A leucine in a loop of the target, a glutaredoxin family protein from Nevskiaceae, sits where both chains of an antibody Fv meet it, with an arginine as its next neighbor in the sequence. The effects on binding described here, like the structures, are predicted by computer and have not been measured in a laboratory.

The target sequence is: MPAPGRTRLLLLSRPGCCLCDELEEDLLAEFGPGRFELERADVDSRPDWKQAYGLRIPVLLGESGQVLSEGRFDPERVGAALGASGAL

The starting antibody is: VH: QVQLVQSGAEVKKPGSSVKVSCKASGYTFTKSIISWVRQAPGQGLEYLGYIDPSSGTPNYNEKFKGRVTITADKSTSTAYMELSSLRSEDTAVYYCARGSEDSGNFGDLDVWGQGTMVTVSS VL: DVVMTQSPLSLPVTLGQPASISCRSSQSDLNLNLKAYLNWFQQRPGQSPRRLIYKISNRASGVPDRFSGSGSGTDFTLKISRVEAEDVGVYYCMQNFLLPLTFGQGTKLEIK

Backbone model:
């Protein structure tokens, strides 16, 4: 069922990150806007994100904090996460 | 070809500051992160921190207790590292290095500058 | 901080013979959300460090195929299948799991 199954995704980024914009564009092109909800967050806003991901942006995280893409969009890993959450 | 060219050697007195430059060429400066690493004579490598030129955001190794400042100038494609309150144990070669521009793994340090010797002596 | 421990610290080798350098991390790279980012660098006398291996086992461009890297978890190895005179220098492992980036102490390779 679409409404309760829309997967929340988190894109860790910084201002001016061109690769972050590219990852978001690729995500939308592959799955369309209806399969997920995307939040962008500043990687530097939390010490734990900065420590783990400060040299690795963009990072796309799933609902459990699992890494779904880093650097470049990973359509297989994201697709698996969207399928697991969005089972109809 | 990707190149990082650093400023020349410096001799400093204890308590002063030093600012080392690192001019980048051969790639888009804002698409990668510049890290700074030092090496005391006869010693290993020690990480100081980085600057993300796209955002101007630095990160520092806490060991330096606020003595290090890392900046970038996008208009000249140049990163800077400044170390203040110098001590004799800060005598080292200071390197800049960049991460790969297309991997999202900016800690990969794939290109290094030639190094800048900083000697701190009274 | 993640502590990287290399062994041996001094490695005298006869020309043409193999060499092996071990690197151990104080923390596993098996955080469920992270891949292992373990690099090896070579520093020849009087020169800047040069990347040899990235992501455990990938050779950097221009690095001879006599260099190889392997490992997982906390244990990593750099091997040189046949040591040549130009291989003299100090070898460092470096972790890129967590900030700050940290290096092993270095292994000095010498021809005996």
């Amino acid at each position: 069922m679409p409404a309760p199954g829309r997967t929340r995704l988190l894109l860790l980024s910084r201002p001016g990150c061109c690769l972050c914009d590219e990852l978001e564009e690729d995500l939308l092109a592959e799955f369309g806007p209806g399969r997920f909800e995307l939040e962008r967050a500043d990687v530097d806003s939390r010490p734990d994100w900065k420590q783990a991901y400060g040299l690795r942006i963009p990072v796309l995280l799933g609902e459990s904090g699992q890494v779904l893409s880093e650097g470049r969009f990973d359509p297989e890993r994201v697709g698996a996460a969207l399928g697991a959450s969005g089972a109809l | 070809q990707v190149q990082l060219v650093q400023s020349g050697a410096e001799v400093k007195k204890p308590g002063s500051s030093v600012k080392v430059s690192c001019k980048a060429s051969g790639y888009t400066f804002t698409k990668s992160i510049i890290s700074w690493v030092r090496q005391a004579p006869g010693q290993g490598l020690e990480y100081l921190g980085y600057i993300d030129p796209s955002s101007g955001t630095p990160n520092y190794n806490e060991k330096f207790k606020g003595r290090v400042t890392i900046t970038a100038d996008k208009s000249t494609s140049t990163a800077y590292m400044e170390l203040s309150s110098l001590r004799s144990e800060d005598t080292a070669v200071y390197y800049c290095a960049r991460g790969s521009e297309d991997s999202g793994n900016f800690g990969d340090l794939d290109v290094w500058g030639q190094g800048t010797m900083v000697t701190v002596s009274s | 901080d993640v502590v990287m421990t290399q062994s041996p610290l001094s490695l005298p080798v006869t020309l043409g013979q193999p060499a092996s350098i071990s690197c151990r991390s104080s923390q596993s790279d098996l955080n469920l959300n992270l891949k292992a980012y373990l690099n090896w660098f070579q520093q020849r006398p009087g020169q800047s460090p040069r990347r040899l291996i990235y992501k455990i086992s990938n050779r950097a461009s221009g690095v001879p195929d006599r260099f190889s890297g392997s490992g997982s978890g906390t244990d990593f190895t750099l091997k040189i299948s046949r040591v040549e005179a130009e291989d003299v220098g100090v070898y460092y492992c470096m972790q890129n799991f967590l900030l700050p980036l940290t290096f092993g102490q270095g292994t000095k390779l010498e021809i005996k």

Residues are numbered sequentially along each chain, without an antibody numbering scheme. Antibody residues are marked heavy or light, and all others belong to the target.

The leucine is Leu55. In the starting design it lies against heavy Ile33, Tyr50 and Phe106 and light Leu99 and Leu101. The heavy chain's CDR-H2 loop covers target Arg14, Pro15 and Gly16. From the light chain, CDR-L3 meets target Gln51, Ala52 and Arg56, while CDR-L1 reaches target Val67 and Glu70.

What does heavy T57R + light N33D do to the starting design? It is predicted to improve binding. Heavy Thr57 in CDR-H2 only grazes Arg14 and Asp44, whereas the longer, positive arginine forms salt bridges with Asp42 and Asp44 and rests against Pro15. These may outweigh its closeness to the positive Arg14. In CDR-L1, light Asp33 still touches Val67 but gives up the hydrogen bond to that residue's backbone, and its own backbone bonds to Arg77. This mutant cannot separate the two changes, and both are carried forward.

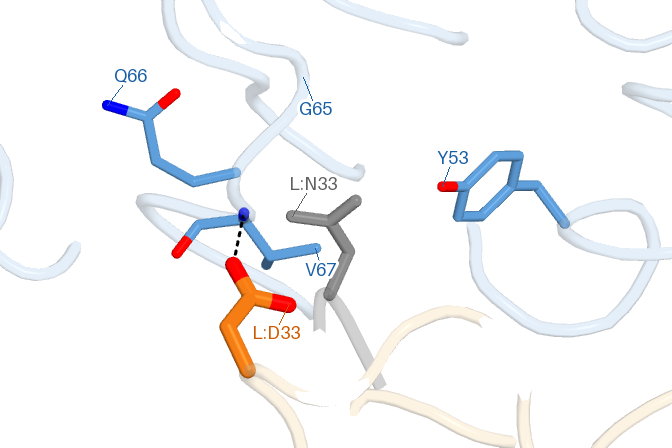
Light N33D is shown with the old side chain in gray, the new one in orange, and target Tyr53, Gly65, Gln66 and Val67 in blue. Each close-up shows one of several predicted models, with close polar atoms joined by dashes; the discussion ignores those that don't recur across predictions.

How does light N31F compare with the best design so far? Predicted affinity is about the same. Light Asn31 in CDR-L1 hydrogen-bonds to Tyr53, while the phenylalanine finds no lasting partner. A new hydrogen bond from light Tyr37 to Arg56 may compensate. The change is not kept.

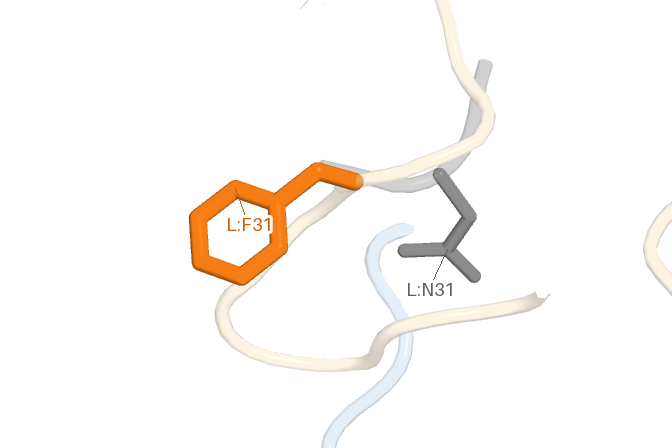
Light N31F is shown with the old binder laid onto the new pose and no target residue near enough to draw.

What follows from heavy G107W + light L99N? The result is a large predicted loss. Heavy Gly107 in CDR-H3 just brushes Leu55, and light Leu99 in CDR-L3 lies against Gln51 and Leu55 while its backbone hydrogen-bonds to Gln51. The mutant cannot be placed reliably on the target, so its contacts are unknown. Crowding by tryptophan and the loss of a nonpolar side chain are both plausible causes.

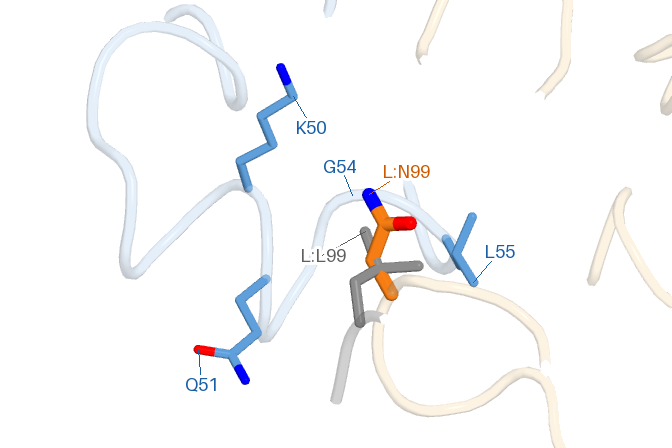
Light L99N appears with target Lys50, Gln51, Gly54 and Leu55.

How does light N31V + L101W fare? It is expected to reduce affinity sharply. Valine cannot make the side-chain hydrogen bond that light Asn31 offers Tyr53, and tryptophan is much bulkier than light Leu101, which contacts Leu55 from CDR-L3. No dependable bound structure emerges. Since light N31F gives up the same bond without evident cost, suspicion falls on the tryptophan, though it is not tested alone.

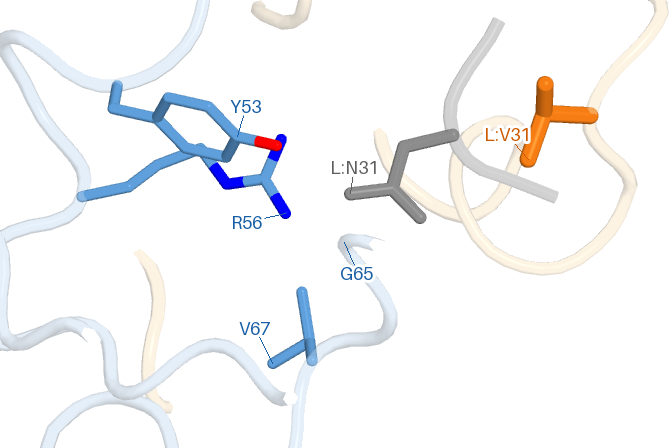
Light N31V is laid onto the earlier design's pose, near target Tyr53, Arg56, Gly65 and Val67.

What happens with light Y37N? This brings a predicted gain. The ring of light Tyr37 in CDR-L1 lies against Arg56 and Glu70, and the residue hydrogen-bonds to Glu70. Asparagine retains only the hydrogen bond. Elsewhere, the backbone of heavy Glu101 now bonds to Arg72, light Asn31 meets Val67, and light Asn96 settles against Arg56. The smaller polar side chain may let the surrounding loops fit more closely. Light Y37N joins heavy T57R + light N33D in the best design so far.

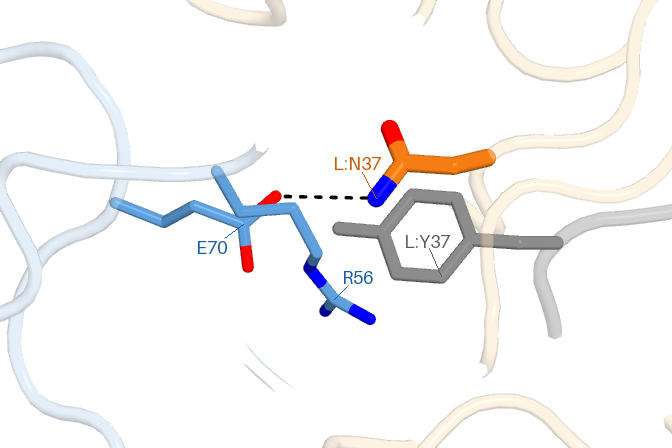
Light Y37N is drawn beside target Arg56 and Glu70.

What is the effect of light L99D? Predicted affinity is lower. Aspartate preserves the backbone hydrogen bonds and packing with Gln51 but loses the leucine's contact with Leu55. A charged group probably suits this partly nonpolar spot less well, and a new contact between heavy Asn59 and Lys50 does not make up the difference.

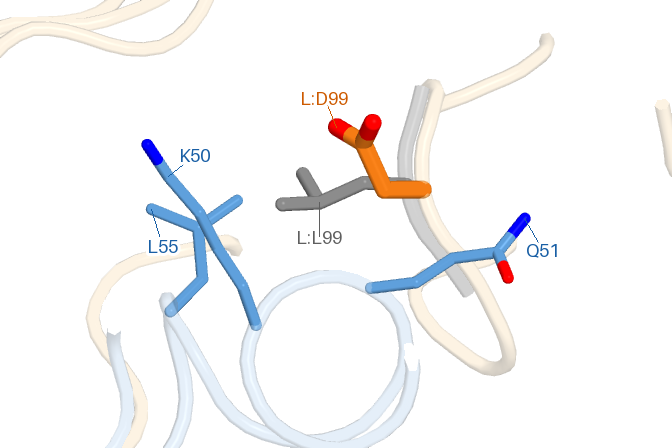
Light L99D is shown among target Lys50, Gln51 and Leu55.

Where does heavy R57L + light L99K lead? It is predicted to impair binding severely, and the mutant's position on the target is uncertain. Leucine cannot form the salt bridges of heavy Arg57 with Asp42 and Asp44, while lysine puts a charge where light Leu99 meets Leu55. Either change, or both, could be responsible.

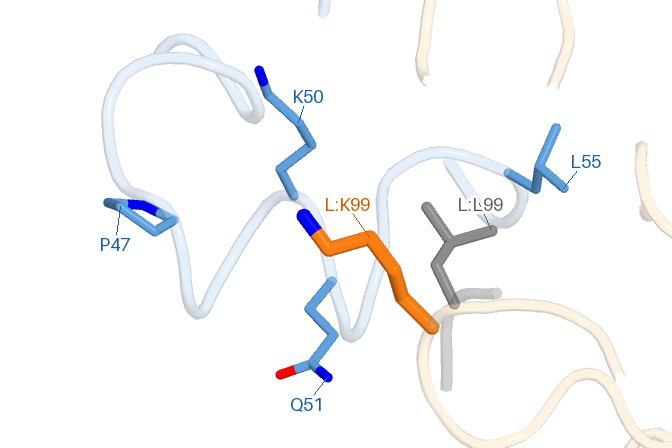
Light L99K is laid onto the earlier design's pose, with target Pro47, Lys50, Gln51 and Leu55.

And what of light L99E? It gives a predicted loss. Glutamate, longer than aspartate, maintains contact with Leu55 as well as the bonds and packing with Gln51, and heavy Asn59 again picks up Lys50. The contacts alone do not explain the outcome. One possibility is that partly burying a carboxylate strips away its water without supplying a charged partner.

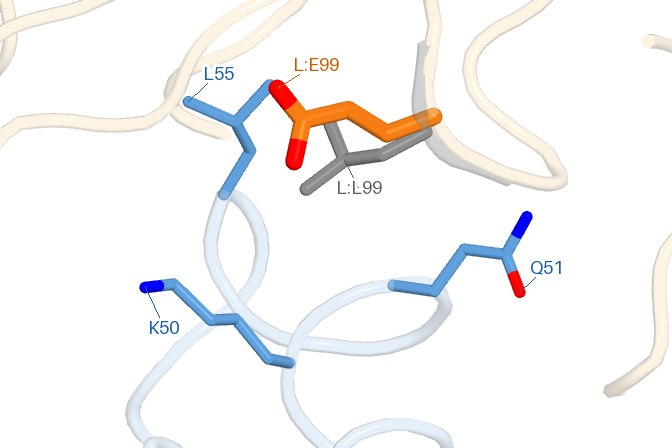
Light L99E appears beside target Lys50, Gln51 and Leu55.

How does the design respond to heavy D52W + G107M? Predicted affinity is far lower. Heavy Asp52 in CDR-H2 sits against Arg14 and forms a salt bridge with it, which tryptophan cannot do. Methionine adds a long side chain at heavy 107, near Leu55. With no trustworthy model of the complex, the lost charge and the added bulk remain competing explanations.

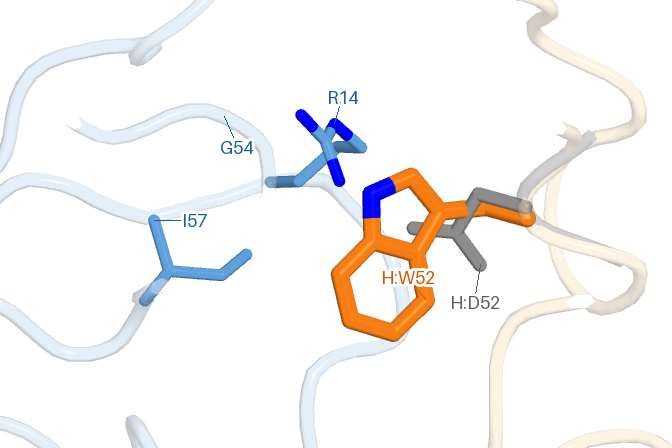
Heavy D52W is laid onto the earlier design's pose, near target Arg14, Gly54 and Ile57.

What does light F97P do? It is expected to reduce affinity greatly. Light Phe97 in CDR-L3 hydrogen-bonds to Arg56 through its backbone, whereas proline merely rests against that residue. Also gone are the salt bridge from light Asp29 to Arg56, the contact of light Asn31 with Val67, and the bond from light Asn37 to Glu70. Proline restricts backbone geometry, so it may reshape this loop and disturb the neighboring CDR-L1.

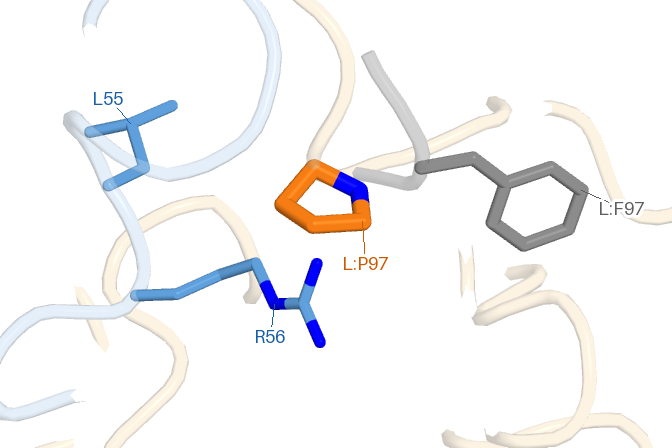
Light F97P is drawn with target Leu55 and Arg56.

What happens when heavy R57L is made alone? A large predicted loss follows. Heavy Arg57 lies along Arg14 and Pro15 and pairs with Asp42 and Asp44, but leucine makes only glancing contact with Asp44. Any relief from repulsion by Arg14 seems small beside the lost salt bridges and packing. This change could account for much of the earlier result with light L99K.

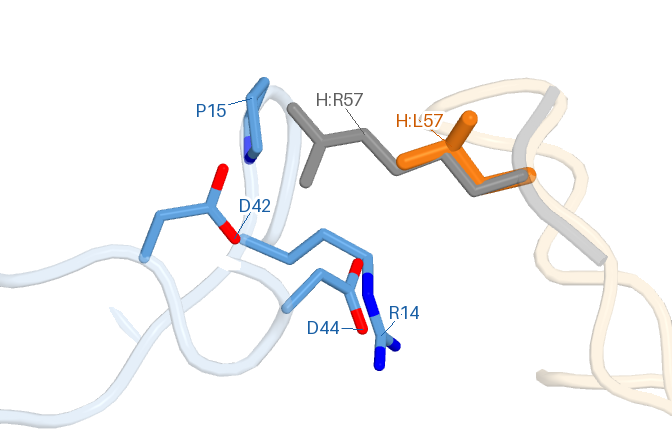
Heavy R57L is shown with target Arg14, Pro15, Asp42 and Asp44.

How does heavy R57V compare with the best design so far? It is predicted to impair binding, though less severely than leucine. Valine likewise forfeits the salt bridges and packing, and scarcely reaches Asp44 and Lys50. Heavy Asn59 gains contact with Lys50, which might soften the loss, but the contacts do not settle why the two nonpolar residues differ.

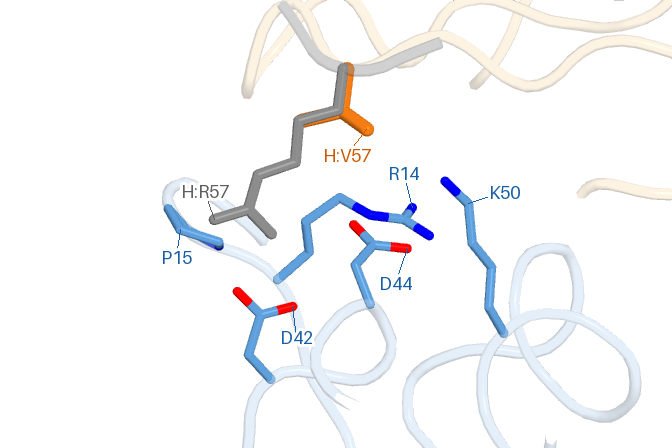
Heavy R57V appears with target Arg14, Pro15, Asp42, Asp44 and Lys50.

What comes of heavy G107S? Predicted affinity is much lower, and no reliable binding arrangement is found. Although heavy Gly107 has only marginal contact with Leu55, serine alone reproduces the outcome of the paired changes that put tryptophan or methionine here. Glycine may allow a CDR-H3 backbone shape, or a tight fit, that even a small side chain prevents.

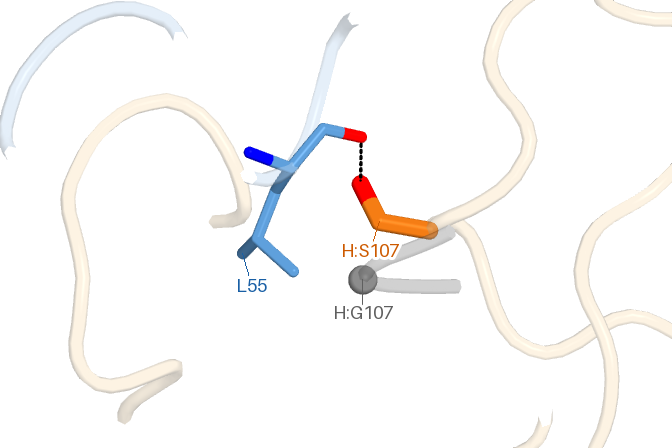
Heavy G107S is drawn next to target Leu55.

How does heavy S54K fare? This change is expected to reduce affinity. Heavy Ser54 in CDR-H2 hydrogen-bonds to the backbone of Pro15 and touches Gly16. Lysine keeps the Gly16 contact but loses the bond, suggesting that a short hydroxyl side chain suits this close approach to the target's backbone.

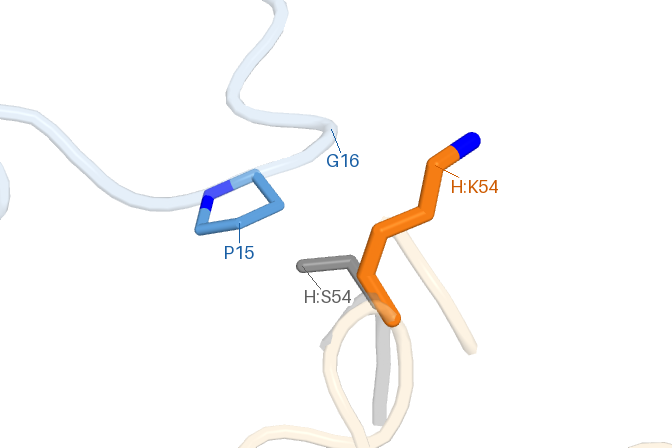
Heavy S54K is shown beside target Pro15 and Gly16.

What is the outcome of heavy N59Q + F106V? The pair gives a predicted loss. Heavy Phe106 in CDR-H3 nestles against Leu19 and Leu55 and shares a backbone-to-backbone hydrogen bond with Leu55. Valine touches Leu55 and Arg56, but loses both Leu19 and that bond. In CDR-H2, glutamine makes fuller contact with Lys50 than heavy Asn59 does. Heavy Lys31 also gains a salt bridge to Glu22, and heavy Tyr50 a bond to the Gly54 backbone. Removing the aromatic ring seems the likelier cost, although neither change is isolated.

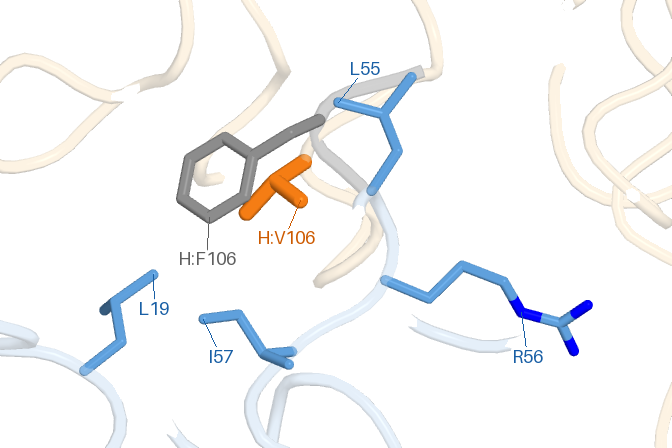
Heavy F106V appears among target Leu19, Leu55, Arg56 and Ile57.

What does heavy R57Y bring? It is predicted to impair binding strongly. Tyrosine is large enough to lie against Arg14 and Asp44, but it loses the Pro15 contact and has no positive charge to pair with Asp42 and Asp44. Taken with leucine and valine, this suggests that filling the space cannot replace the salt bridges.

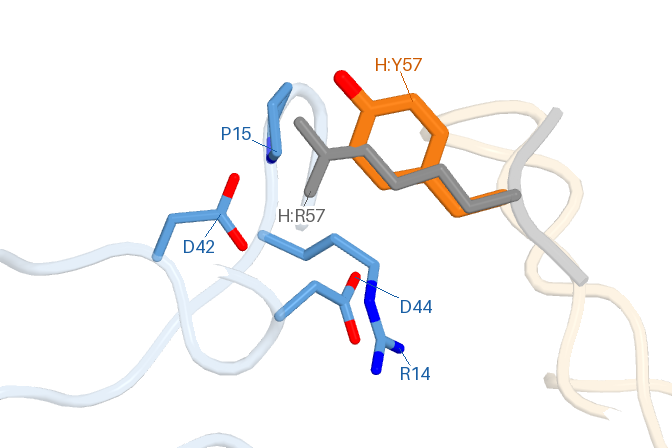
Heavy R57Y is drawn with target Arg14, Pro15, Asp42 and Asp44.

How does light N37E + L99N turn out? Its predicted affinity is far lower. Where light Asn37 hydrogen-bonds to Glu70, glutamate sets one negative charge beside another. Light Asn99 keeps the packing and backbone-to-backbone bond with Gln51, but loses a further bond to it and the contact with Leu55. Contacts also vanish between heavy Ser54 and Gly16, heavy Glu101 and Arg72, and light Asp29 and Arg56. Repulsion and poorer nonpolar packing may both contribute.

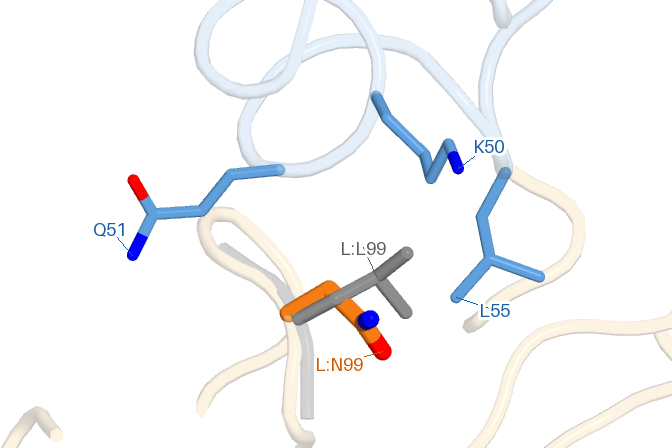
Light L99N is shown near target Lys50, Gln51 and Leu55.

What happens with heavy S54R? It produces a large predicted loss. Arginine gives up the serine's bond to Pro15 and contact with Gly16, touches Cys17 instead, and brings its charge close to Arg14. That repulsion may explain why it fares worse than lysine. Heavy Arg57 also lies near Arg14, but it has acidic partners that heavy Arg54 lacks.

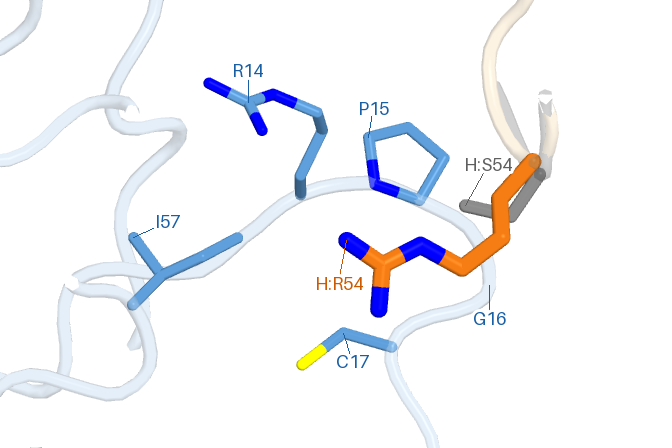
Heavy S54R appears with target Arg14, Pro15, Gly16, Cys17 and Ile57.

The best design overall carries heavy T57R + light N33D + light Y37N. Its predicted affinity is far higher than that of the starting antibody, and its interface is modelled with moderate confidence.

Its sequence is: VH: QVQLVQSGAEVKKPGSSVKVSCKASGYTFTKSIISWVRQAPGQGLEYLGYIDPSSGRPNYNEKFKGRVTITADKSTSTAYMELSSLRSEDTAVYYCARGSEDSGNFGDLDVWGQGTMVTVSS VL: DVVMTQSPLSLPVTLGQPASISCRSSQSDLNLDLKANLNWFQQRPGQSPRRLIYKISNRASGVPDRFSGSGSGTDFTLKISRVEAEDVGVYYCMQNFLLPLTFGQGTKLEIK

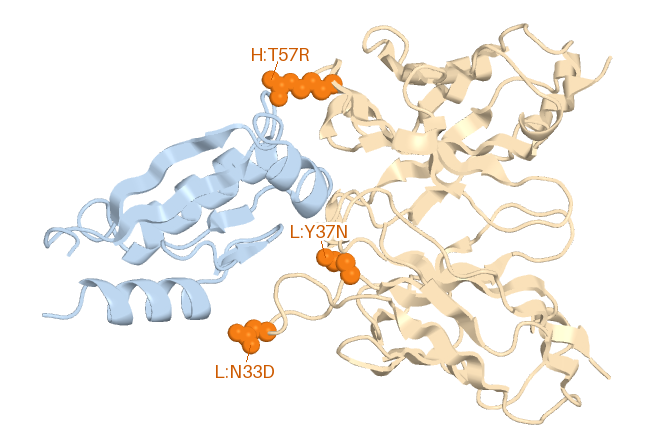
The whole final complex is shown with the target in pale blue, the binder in pale orange, and the side chains that differ from the start as orange spheres.

Against this target, the predictions favor a nonpolar center flanked by well-matched polar groups. Leu55 is surrounded by heavy Ile33, Tyr50 and Phe106 and light Leu99 and Leu101. Leucine is preferred to either acidic residue at light 99, and glycine is favored at heavy 107. The case for an aromatic ring at heavy 106 and a moderately sized nonpolar residue at light 101 is less certain, because it rests on paired changes.

Around Arg14, the predictions favor arginine at heavy 57 to reach Asp42 and Asp44, serine at heavy 54 to bond to the Pro15 backbone, and probably aspartate at heavy 52 to pair with Arg14 itself. On the other flank they favor a small, neutral asparagine at light 37 facing Glu70, which also pairs with light Lys55. Arg56 is held by light Asp29 and the backbones of light Asn96 and Phe97. Light Asp33 has no steady contact in the final model, so its own value is unproven.

The predictions argue against proline at light 97, long positive side chains at heavy 54, uncharged replacements at heavy 57, added charge or bulk beside Leu55 and, more tentatively, an acid facing Glu70.